# Mutating a minibinder against L-fucose mutarotase

The starting design is an 82-residue minibinder that rests its second and third helices against bacterial L-fucose mutarotase. All structures and binding effects here are computed, not measured.

Target sequence: MLKGIPSLLSPELLKIMMEMGHGDELVLGDGNFPAASCAQRLIRLDGHGVPEILDAILSLFPLDTYVDAPVAVMQVADSDPTVPVIWDEYRRIIAKHQPAKIQEIERFAFYDRARKSYAIIATGETALYANIILKKGVVKE

Starting design: GLSPAELLREIARDAESFRRWAERNRGSGNRAEAHRRANRIFARAFEFLDRTEDDPGPEASARRERARELFVQAEAYQRLAQ

The predicted pose of the binder on its target:
């Protein structure tokens, strides 16, 4: 435990976040996301939902400002009636830390980006379409 | 290992087996077994798509689309068992 560091950010996750370079991506996968099949580096936070983890991460993790939308979510297929209300929580959390646009990416394009990402966090999130990708920026003084 | 054709047939067989299992276990909360079955299909579908990425023509495209459909079916079966 360290002062100023959210407790759910394990030493392993902090190490990964510090080692990521500008433009590297971090994925938070919901409970049904194929994290084990996609990840180059896998971190398990199965006991936590995505909003809690996202809030903790963004307290330290800078979002990229050299792209239009440094945050991505998985587009809901036309045939799927799901309304992903959890994205409203994401917008609120992002606005609190560093306002940024969220893009929507087609399912298999999302998987392609996830498989190329630096790391994937497997979470216990039960909401559908809760997966989110963060592109790391630079820390500014 | 398996040829692309053999791999696709095995993915389809696993998906049908998973469908039957998921129907029997609808709402059971057996997340560990559902996750195990789904991940086997996901990994093999990604392997198939990777190995066939550059294969030309409508038959190759159709097989890749079939693998994607089986992947999506596995996602649905995983949810059904929860």

On binder helix 2, Phe42 lies against target Pro34, Phe46 nestles among target Ser37, Cys38, Tyr111 and Arg115, and Asp50 forms a salt bridge with that arginine. On helix 3, Arg68, Phe71 and Val72 gather around target Phe108, with Phe71 also reaching target Pro34 and Tyr111. Binder Glu75 pairs with target Arg107 and hydrogen-bonds to target Tyr111, while binder Gln78 and the terminal Gln82 hydrogen-bond to target Asn32.

Each variant is built on, and compared with, the incumbent, the best design so far. Residues belong to the binder unless marked as the target's.

## Variant 1: phenylalanine 46 to lysine, glutamine 82 to asparagine

For this pair, the predicted binding verdict is strongly unfavorable. No reliable bound arrangement emerges. Lysine replaces a well-packed ring with a positive charge near target Arg115, a likely cost, though shortening Gln82 may also matter.

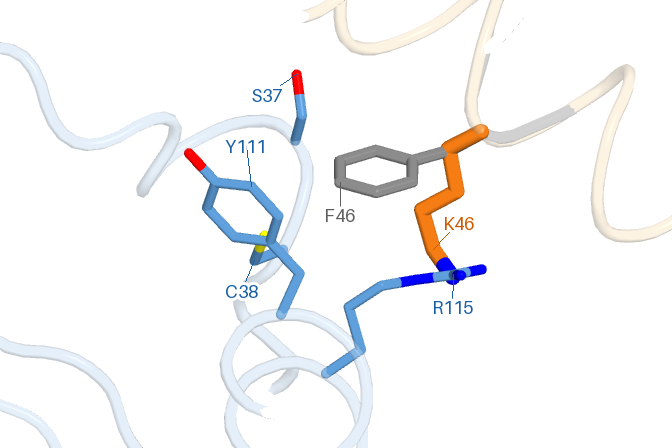
Phenylalanine 46 to lysine, overlaid on the earlier pose near target Ser37, Cys38, Tyr111 and Arg115, with the old side chain gray, the new orange and the target's residues blue. Dashes in these pictures mark polar contacts in a single prediction; the text counts only contacts that most of the models share.

## Variant 2: alanine 45 to glycine, alanine 76 to arginine

Against the incumbent, these mutations are predicted to give a far better binder, and both are carried forward. Neither position, on helices 2 and 3 respectively, holds a steady target contact before or after. Elsewhere, Phe71 leaves target Pro34, Val72 leaves target Phe108, and Glu75 loses its bond to target Tyr111. The contacts do not explain the gain.

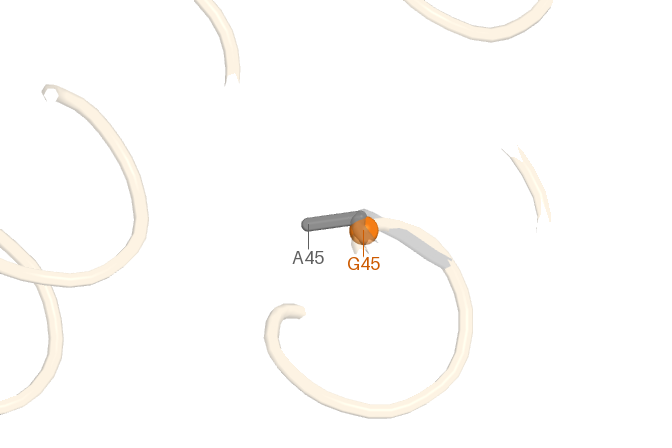
Alanine 45 to glycine, with no target residue near enough to draw.

## Variant 3: histidine 35 to serine, phenylalanine 46 to arginine, phenylalanine 71 to tyrosine, valine 72 to isoleucine

With these mutations, predicted binding weakens sharply, and the binder's placement becomes uncertain. Arg46 may repel target Arg115, and serine may be too short to keep His35's hydrogen bond to the backbone of target Gly31.

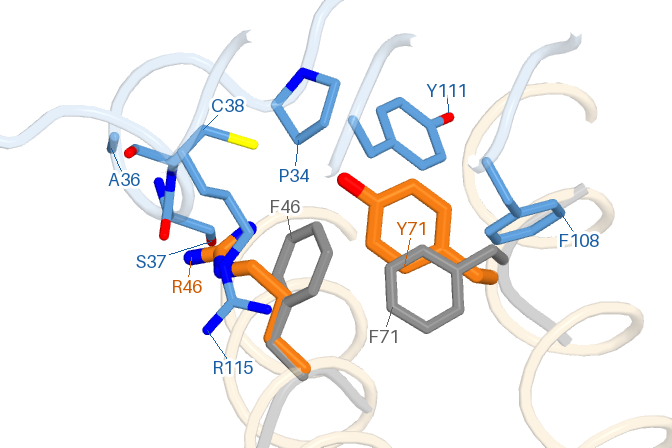
Phenylalanine 46 to arginine and phenylalanine 71 to tyrosine, overlaid on the earlier pose near target Phe108, Tyr111 and Arg115.

## Variant 4: phenylalanine 42 to lysine, valine 72 to tryptophan, glutamine 78 to histidine, glutamine 82 to serine

This set leaves a much weaker predicted binder, without a dependable fit. It removes the ring covering target Pro34 and both glutamines bonded to target Asn32, while adding bulk near target Arg107. Any of these could be responsible.

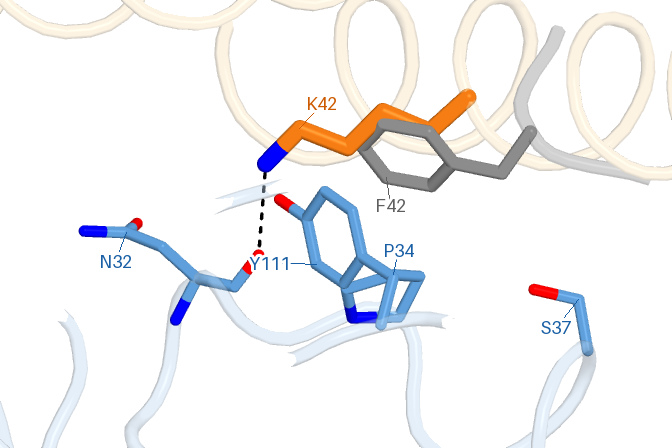
Phenylalanine 42 to lysine, with target Asn32, Pro34, Ser37 and Tyr111.

## Variant 5: phenylalanine 46 to glutamine, phenylalanine 71 to tyrosine

If tested, this variant is expected to come out far behind the incumbent. Its binding geometry is unresolved. Both original rings touch target Tyr111, and making these positions more polar plausibly spoils that packing even without adding charge.

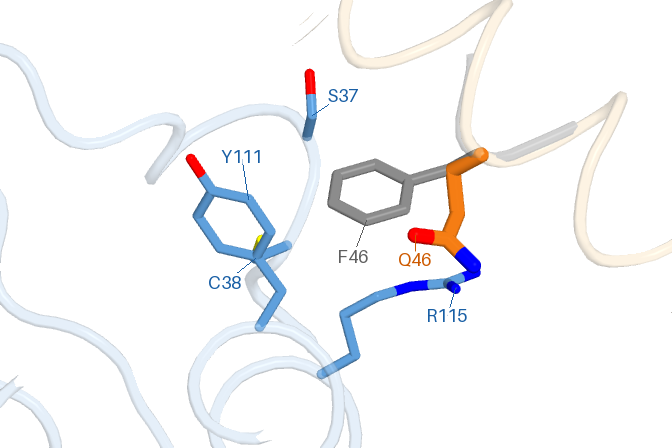
Phenylalanine 46 to glutamine, overlaid on the earlier pose near target Ser37, Cys38, Tyr111 and Arg115.

## Variant 6: phenylalanine 42 to tyrosine, phenylalanine 71 to aspartate

Here the computed verdict is strongly unfavorable. Tyr42 stays on target Pro34, and Asp71 still meets target Phe108 and Tyr111, hydrogen-bonding to the latter. Other contacts form, including a salt bridge from Arg79 to target Asp80, while Gln78 loses its bond to target Asn32. Stripping water from a carboxylate among aromatic rings may cost more than the new contacts repay.

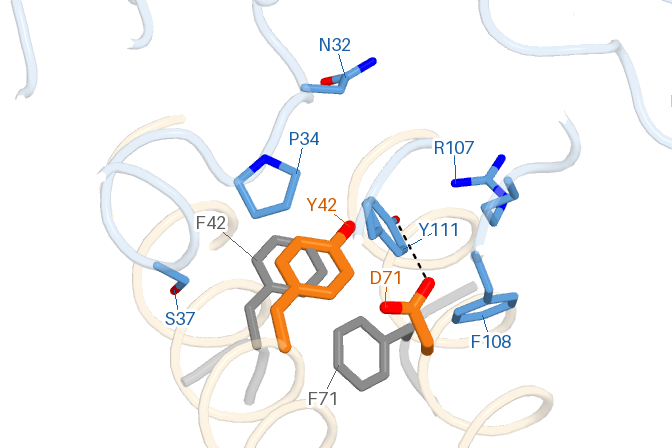
Phenylalanine 71 to aspartate and phenylalanine 42 to tyrosine, with target Pro34, Phe108 and Tyr111.

## Variant 7: aspartate 50 to glutamate, glutamate 75 to lysine, glutamine 78 to arginine, arginine 79 to asparagine

Relative to the incumbent, this is predicted to be a far poorer binder, with no convincing complex. Lys75 puts a positive charge where glutamate paired with target Arg107, and Arg78 adds another nearby. Repulsion is plausible, as is losing Arg79's contact with target Leu128.

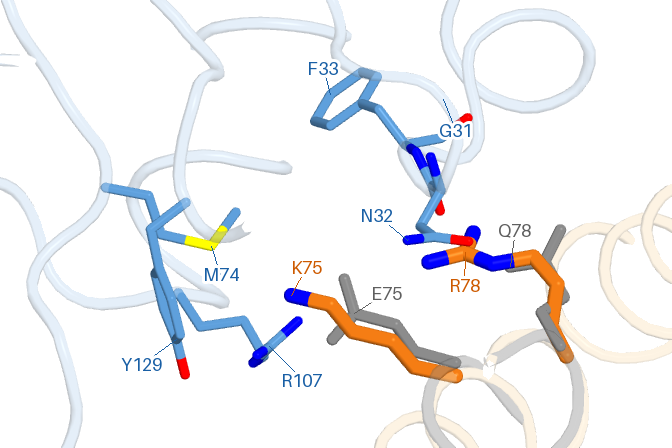
Glutamate 75 to lysine and glutamine 78 to arginine, overlaid on the earlier pose near target Asn32 and Arg107.

## Variant 8: alanine 43 to leucine, phenylalanine 46 to glutamate

With this pair, modelled binding falls steeply and the binder cannot be placed reliably. Glutamate could complement target Arg115, but charge seems a poor substitute for the ring's packing. Leucine may also crowd target Ser37, which Ala43 only grazes.

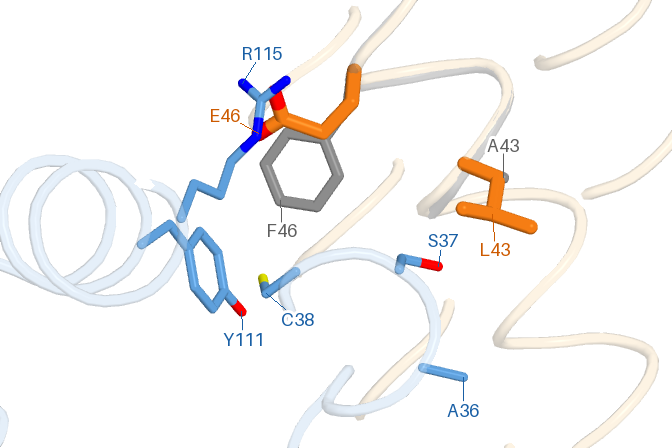
Phenylalanine 46 to glutamate and alanine 43 to leucine, overlaid on the earlier pose near target Ser37, Tyr111 and Arg115.

## Variant 9: phenylalanine 42 to histidine, alanine 43 to serine, phenylalanine 71 to methionine, glutamate 75 to glutamine

These mutations leave an about equally good predicted binder and are not kept. His42 still covers target Pro34, Ser43 skims target Ser37, and Met71 holds target Phe108 while releasing target Tyr111. Gln75 swaps the salt bridge to target Arg107 for a hydrogen bond and takes over Gln78's bond to the backbone of target Asn32. The replacements appear to do similar jobs.

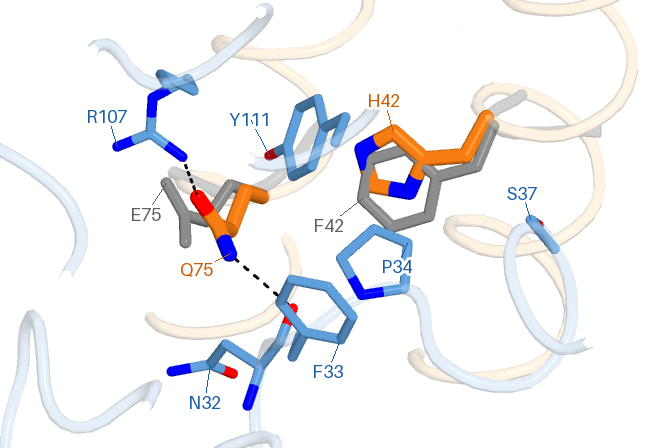
Glutamate 75 to glutamine and phenylalanine 42 to histidine, with target Asn32, Pro34 and Arg107.

## Variant 10: aspartate 54 to arginine, phenylalanine 71 to methionine

In a test, this pair is expected to finish ahead, and it becomes the incumbent. Loop position 54 has no lasting target contact either way. Met71 keeps only target Phe108, while Phe42 picks up target Tyr111 and Asn39 gains hydrogen bonds to target Ser37. Flexible methionine may let helix 2 settle better, but its effect is not isolated.

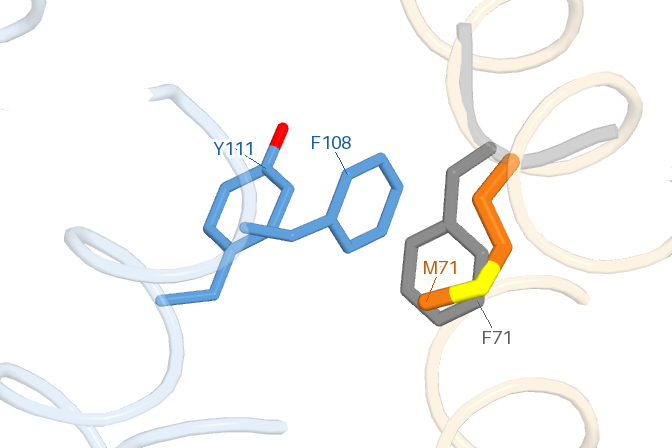
Phenylalanine 71 to methionine, with target Phe108 and Tyr111.

## Variant 11: asparagine 39 to aspartate, phenylalanine 46 to leucine, arginine 68 to asparagine, glutamate 75 to phenylalanine

The predicted verdict on this set is strongly unfavorable, with no trustworthy docking. Asp39 lacks the amide donor that Asn39 offers target Ser37. Leu46 and Asn68 offer less packing surface to target Tyr111 and Phe108 respectively, and Phe75 brings a bulky ring beside polar target Asn32. These possible costs cannot be separated.

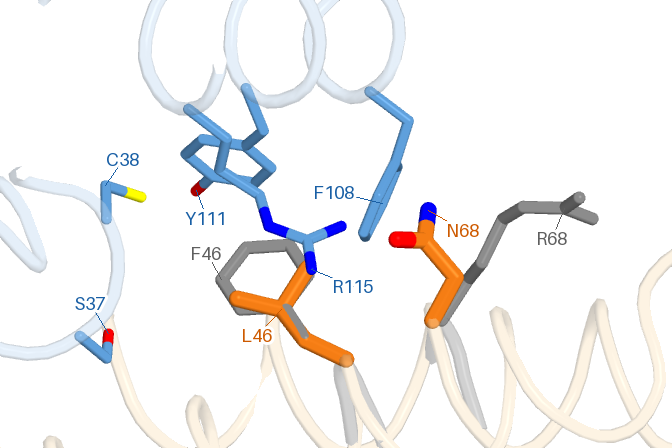
Phenylalanine 46 to leucine and arginine 68 to asparagine, overlaid on the earlier pose near target Phe108, Tyr111 and Arg115.

## Variant 12: aspartate 14 to leucine, histidine 35 to glutamine, leucine 80 to glutamine, alanine 81 to valine

Against the incumbent, the prediction is a better binder, and all four mutations are carried forward. Only Gln35 steadily contacts the target, preserving histidine's bond to the backbone of target Gly31. Asn39 now rests on target Pro34, Arg79 pairs with target Asp80, and Gln78 trades a hydrogen bond for packing at target Asn32. The benefit may be indirect.

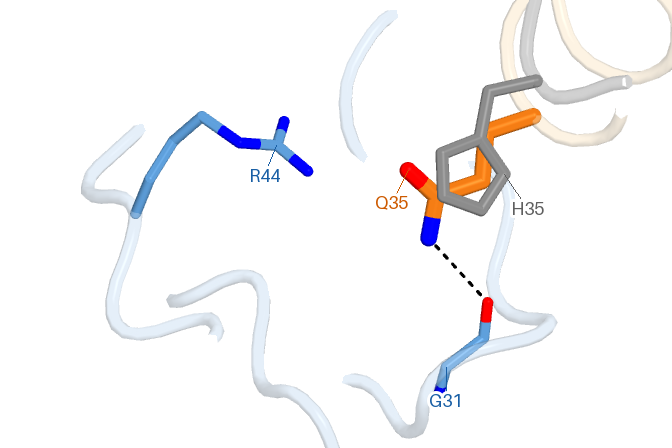
Histidine 35 to glutamine, with target Gly31 and Arg44.

## Variant 13: alanine 43 to histidine, aspartate 50 to tyrosine

With these mutations, computed binding weakens. His43, like alanine, only brushes target Ser37, while Tyr50 gives up the salt bridge to target Arg115 and finds no steady partner. That lost charge pair is the likeliest cause.

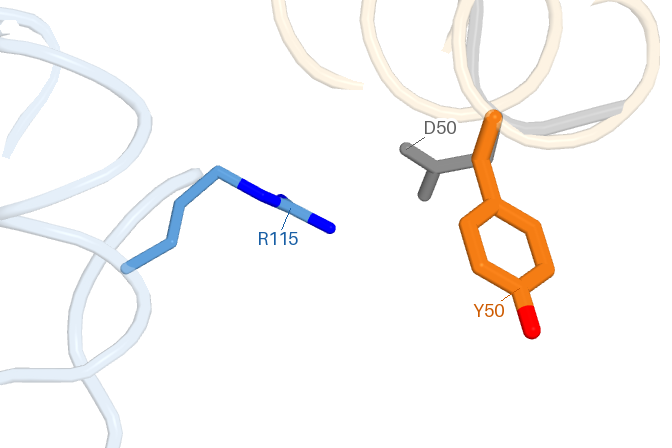
Aspartate 50 to tyrosine, with target Arg115.

## Variant 14: arginine 68 to lysine, arginine 79 to isoleucine

This pair leaves predicted binding about as good, so the incumbent stays. Lys68 still lies against target Phe108. Ile79 keeps target Leu128 but sheds both the salt bridge to target Asp80 and the like-charge encounter with target Arg107, changes that may cancel.

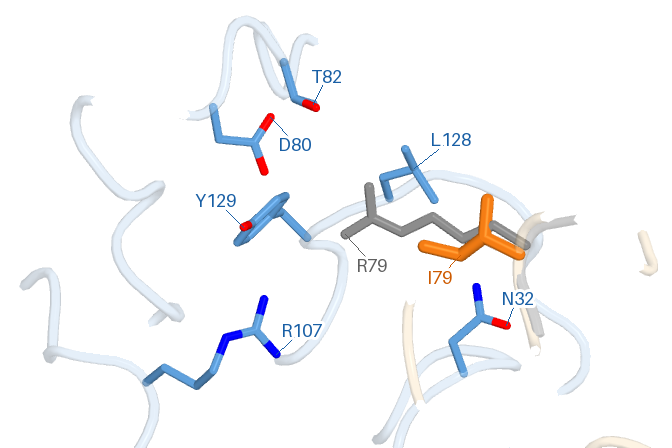
Arginine 79 to isoleucine, with target Asp80, Arg107 and Leu128.

## Variant 15: phenylalanine 42 to tyrosine, glutamate 75 to arginine

If tested, this variant is expected to trail the incumbent badly. No well-defined complex forms. Glu75 sits against target Asn32, and arginine there may repel nearby target Arg107. The hydroxyl added near target Pro34 and Tyr111 could also contribute.

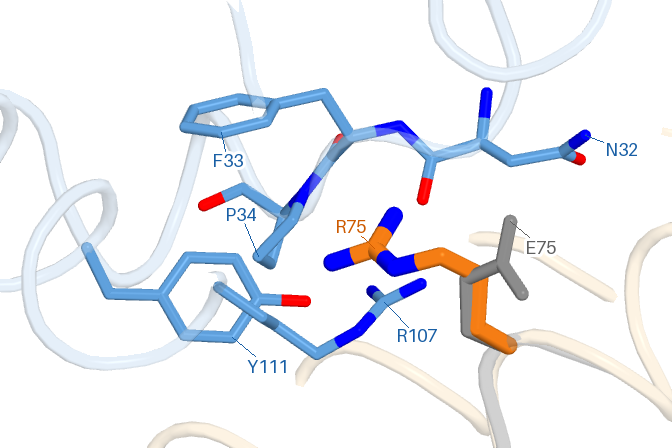
Glutamate 75 to arginine, overlaid on the earlier pose near target Asn32 and Arg107.

## Variant 16: leucine 14 to aspartate, glutamine 35 to histidine, methionine 71 to phenylalanine, arginine 76 to leucine

For these mutations, three of them reversions, the modelled verdict is strongly unfavorable. His35 keeps the bond to target Gly31, Phe71 regains target Tyr111, and positions 14 and 76 still lack steady partners. Asn39 loses its hold on target Pro34 and Ala36, but the contacts do not clearly explain so large a drop.

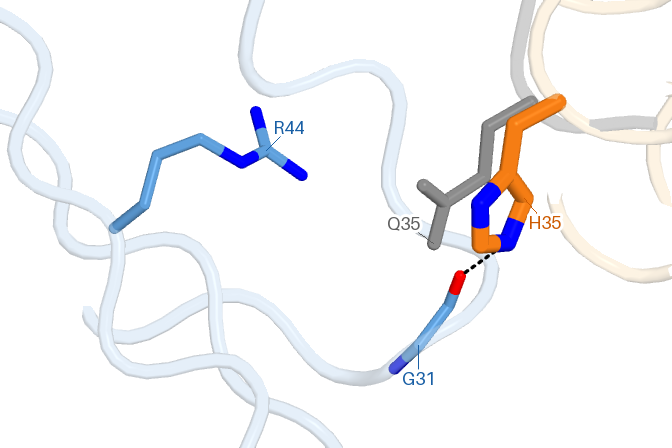
Glutamine 35 to histidine, with target Gly31 and Arg44.

## Variant 17: alanine 43 to aspartate, arginine 76 to glutamine

Compared with the incumbent, binding is predicted to be essentially unchanged, and neither mutation is kept. Asp43 turns a glancing contact with target Ser37 into a hydrogen bond, and position 76 remains unengaged. Asn39 again loses target Pro34 and Ala36, though its backbone now bonds to target Ser37, so that loss seems minor or compensated.

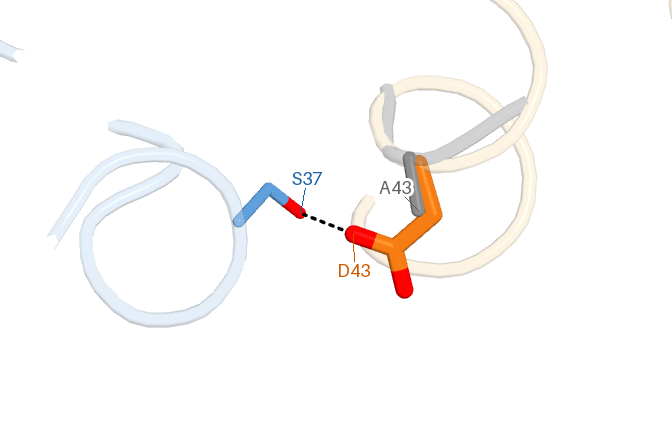
Alanine 43 to aspartate, with target Ser37.

## Variant 18: arginine 68 to tryptophan, glutamine 82 to threonine

These mutations leave a much weaker predicted binder. Trp68 extends its packing from target Phe108 to target Tyr111, but Thr82 loses the hydrogen bond to target Asn32, and Asn39 slips off target Pro34 and Ala36. The large ring may shift the binder, or threonine may lack the reach.

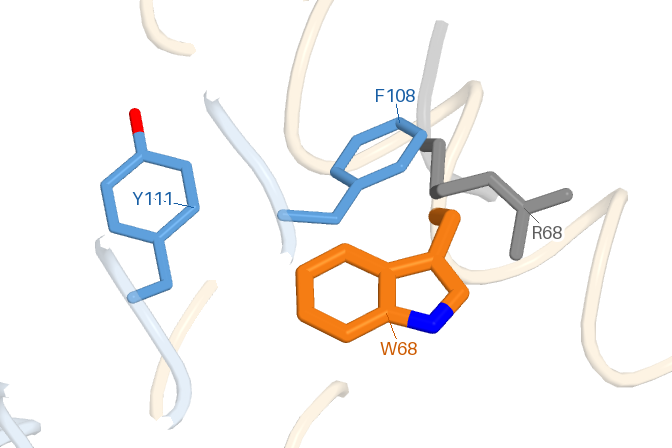
Arginine 68 to tryptophan, with target Phe108 and Tyr111.

## Variant 19: glutamine 35 to asparagine, phenylalanine 42 to tyrosine, glutamine 78 to aspartate, arginine 79 to isoleucine

If tested, this set is expected to come out about level with the incumbent, and it is not kept. Asn35 and Asp78 still hydrogen-bond to target Gly31 and Asn32 respectively. Ile79 gives up target Asp80 but lies against target Asn32 and Leu128. Tyr42 retains its packing and adds a bond to target Tyr111, suggesting that its companion mutations drove the losses in variants 6 and 15.

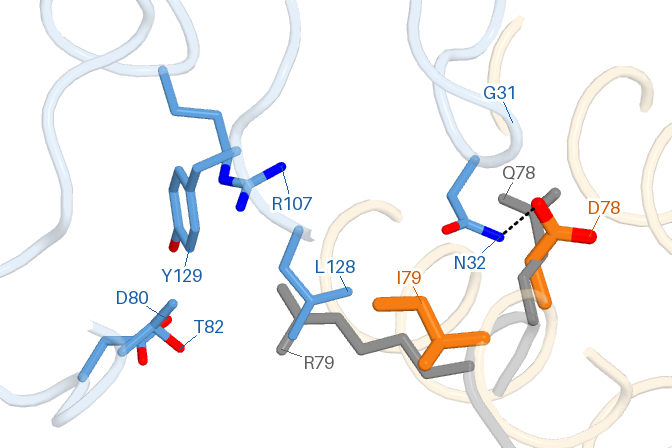
Arginine 79 to isoleucine and glutamine 78 to aspartate, with target Asn32, Asp80, Arg107 and Leu128.

## The final design

The overall best is variant 12, predicted to bind far better than the start. It carries Gly45 and Arg76 from variant 2, Arg54 and Met71 from variant 10, and its own Leu14, Gln35, Gln80 and Val81. Its interface is modelled with confidence, yet among these residues only Gln35 and Met71 steadily touch the target.

Final sequence: GLSPAELLREIARLAESFRRWAERNRGSGNRAEAQRRANRIFARGFEFLDRTERDPGPEASARRERARELMVQAERYQRQVQ

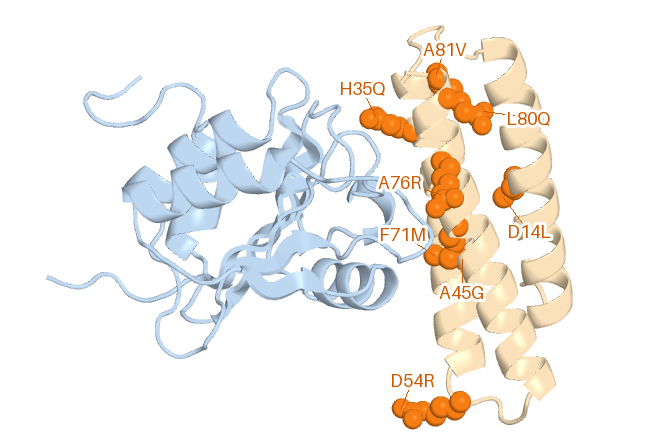
The final complex, with the target pale blue, the binder pale orange and side chains that differ from the start as orange spheres.

## What this target wants

The predictions favor a nonpolar center. Phe46 sits among target Ser37, Cys38, Tyr111 and Arg115, and every variant replacing it fares far worse, though none changes it alone. Position 42 suits a ring over target Pro34, with histidine and tyrosine tolerated in some combinations. Target Phe108 is covered by Met71, Val72 and a long, flexible arginine or lysine at binder position 68.

Around that center, the predictions favor Asp50 opposite target Arg115, Asn39 bonding to target Ala36 and Ser37, a hydrogen-bond donor at 35 for target Gly31, and polar side chains at 78 and 82 that reach target Asn32. Position 75 accepts glutamate or glutamine, and position 79 accepts arginine or isoleucine against target Leu128.

Judging from combined mutations, the predictions argue against positive charge at 42 or 75, aspartate at 71, tryptophan at 68 alongside a shortened residue 82, and giving up Phe46 or Asp50. Positions outside the interface also deserve attention, since every predicted improvement includes at least one.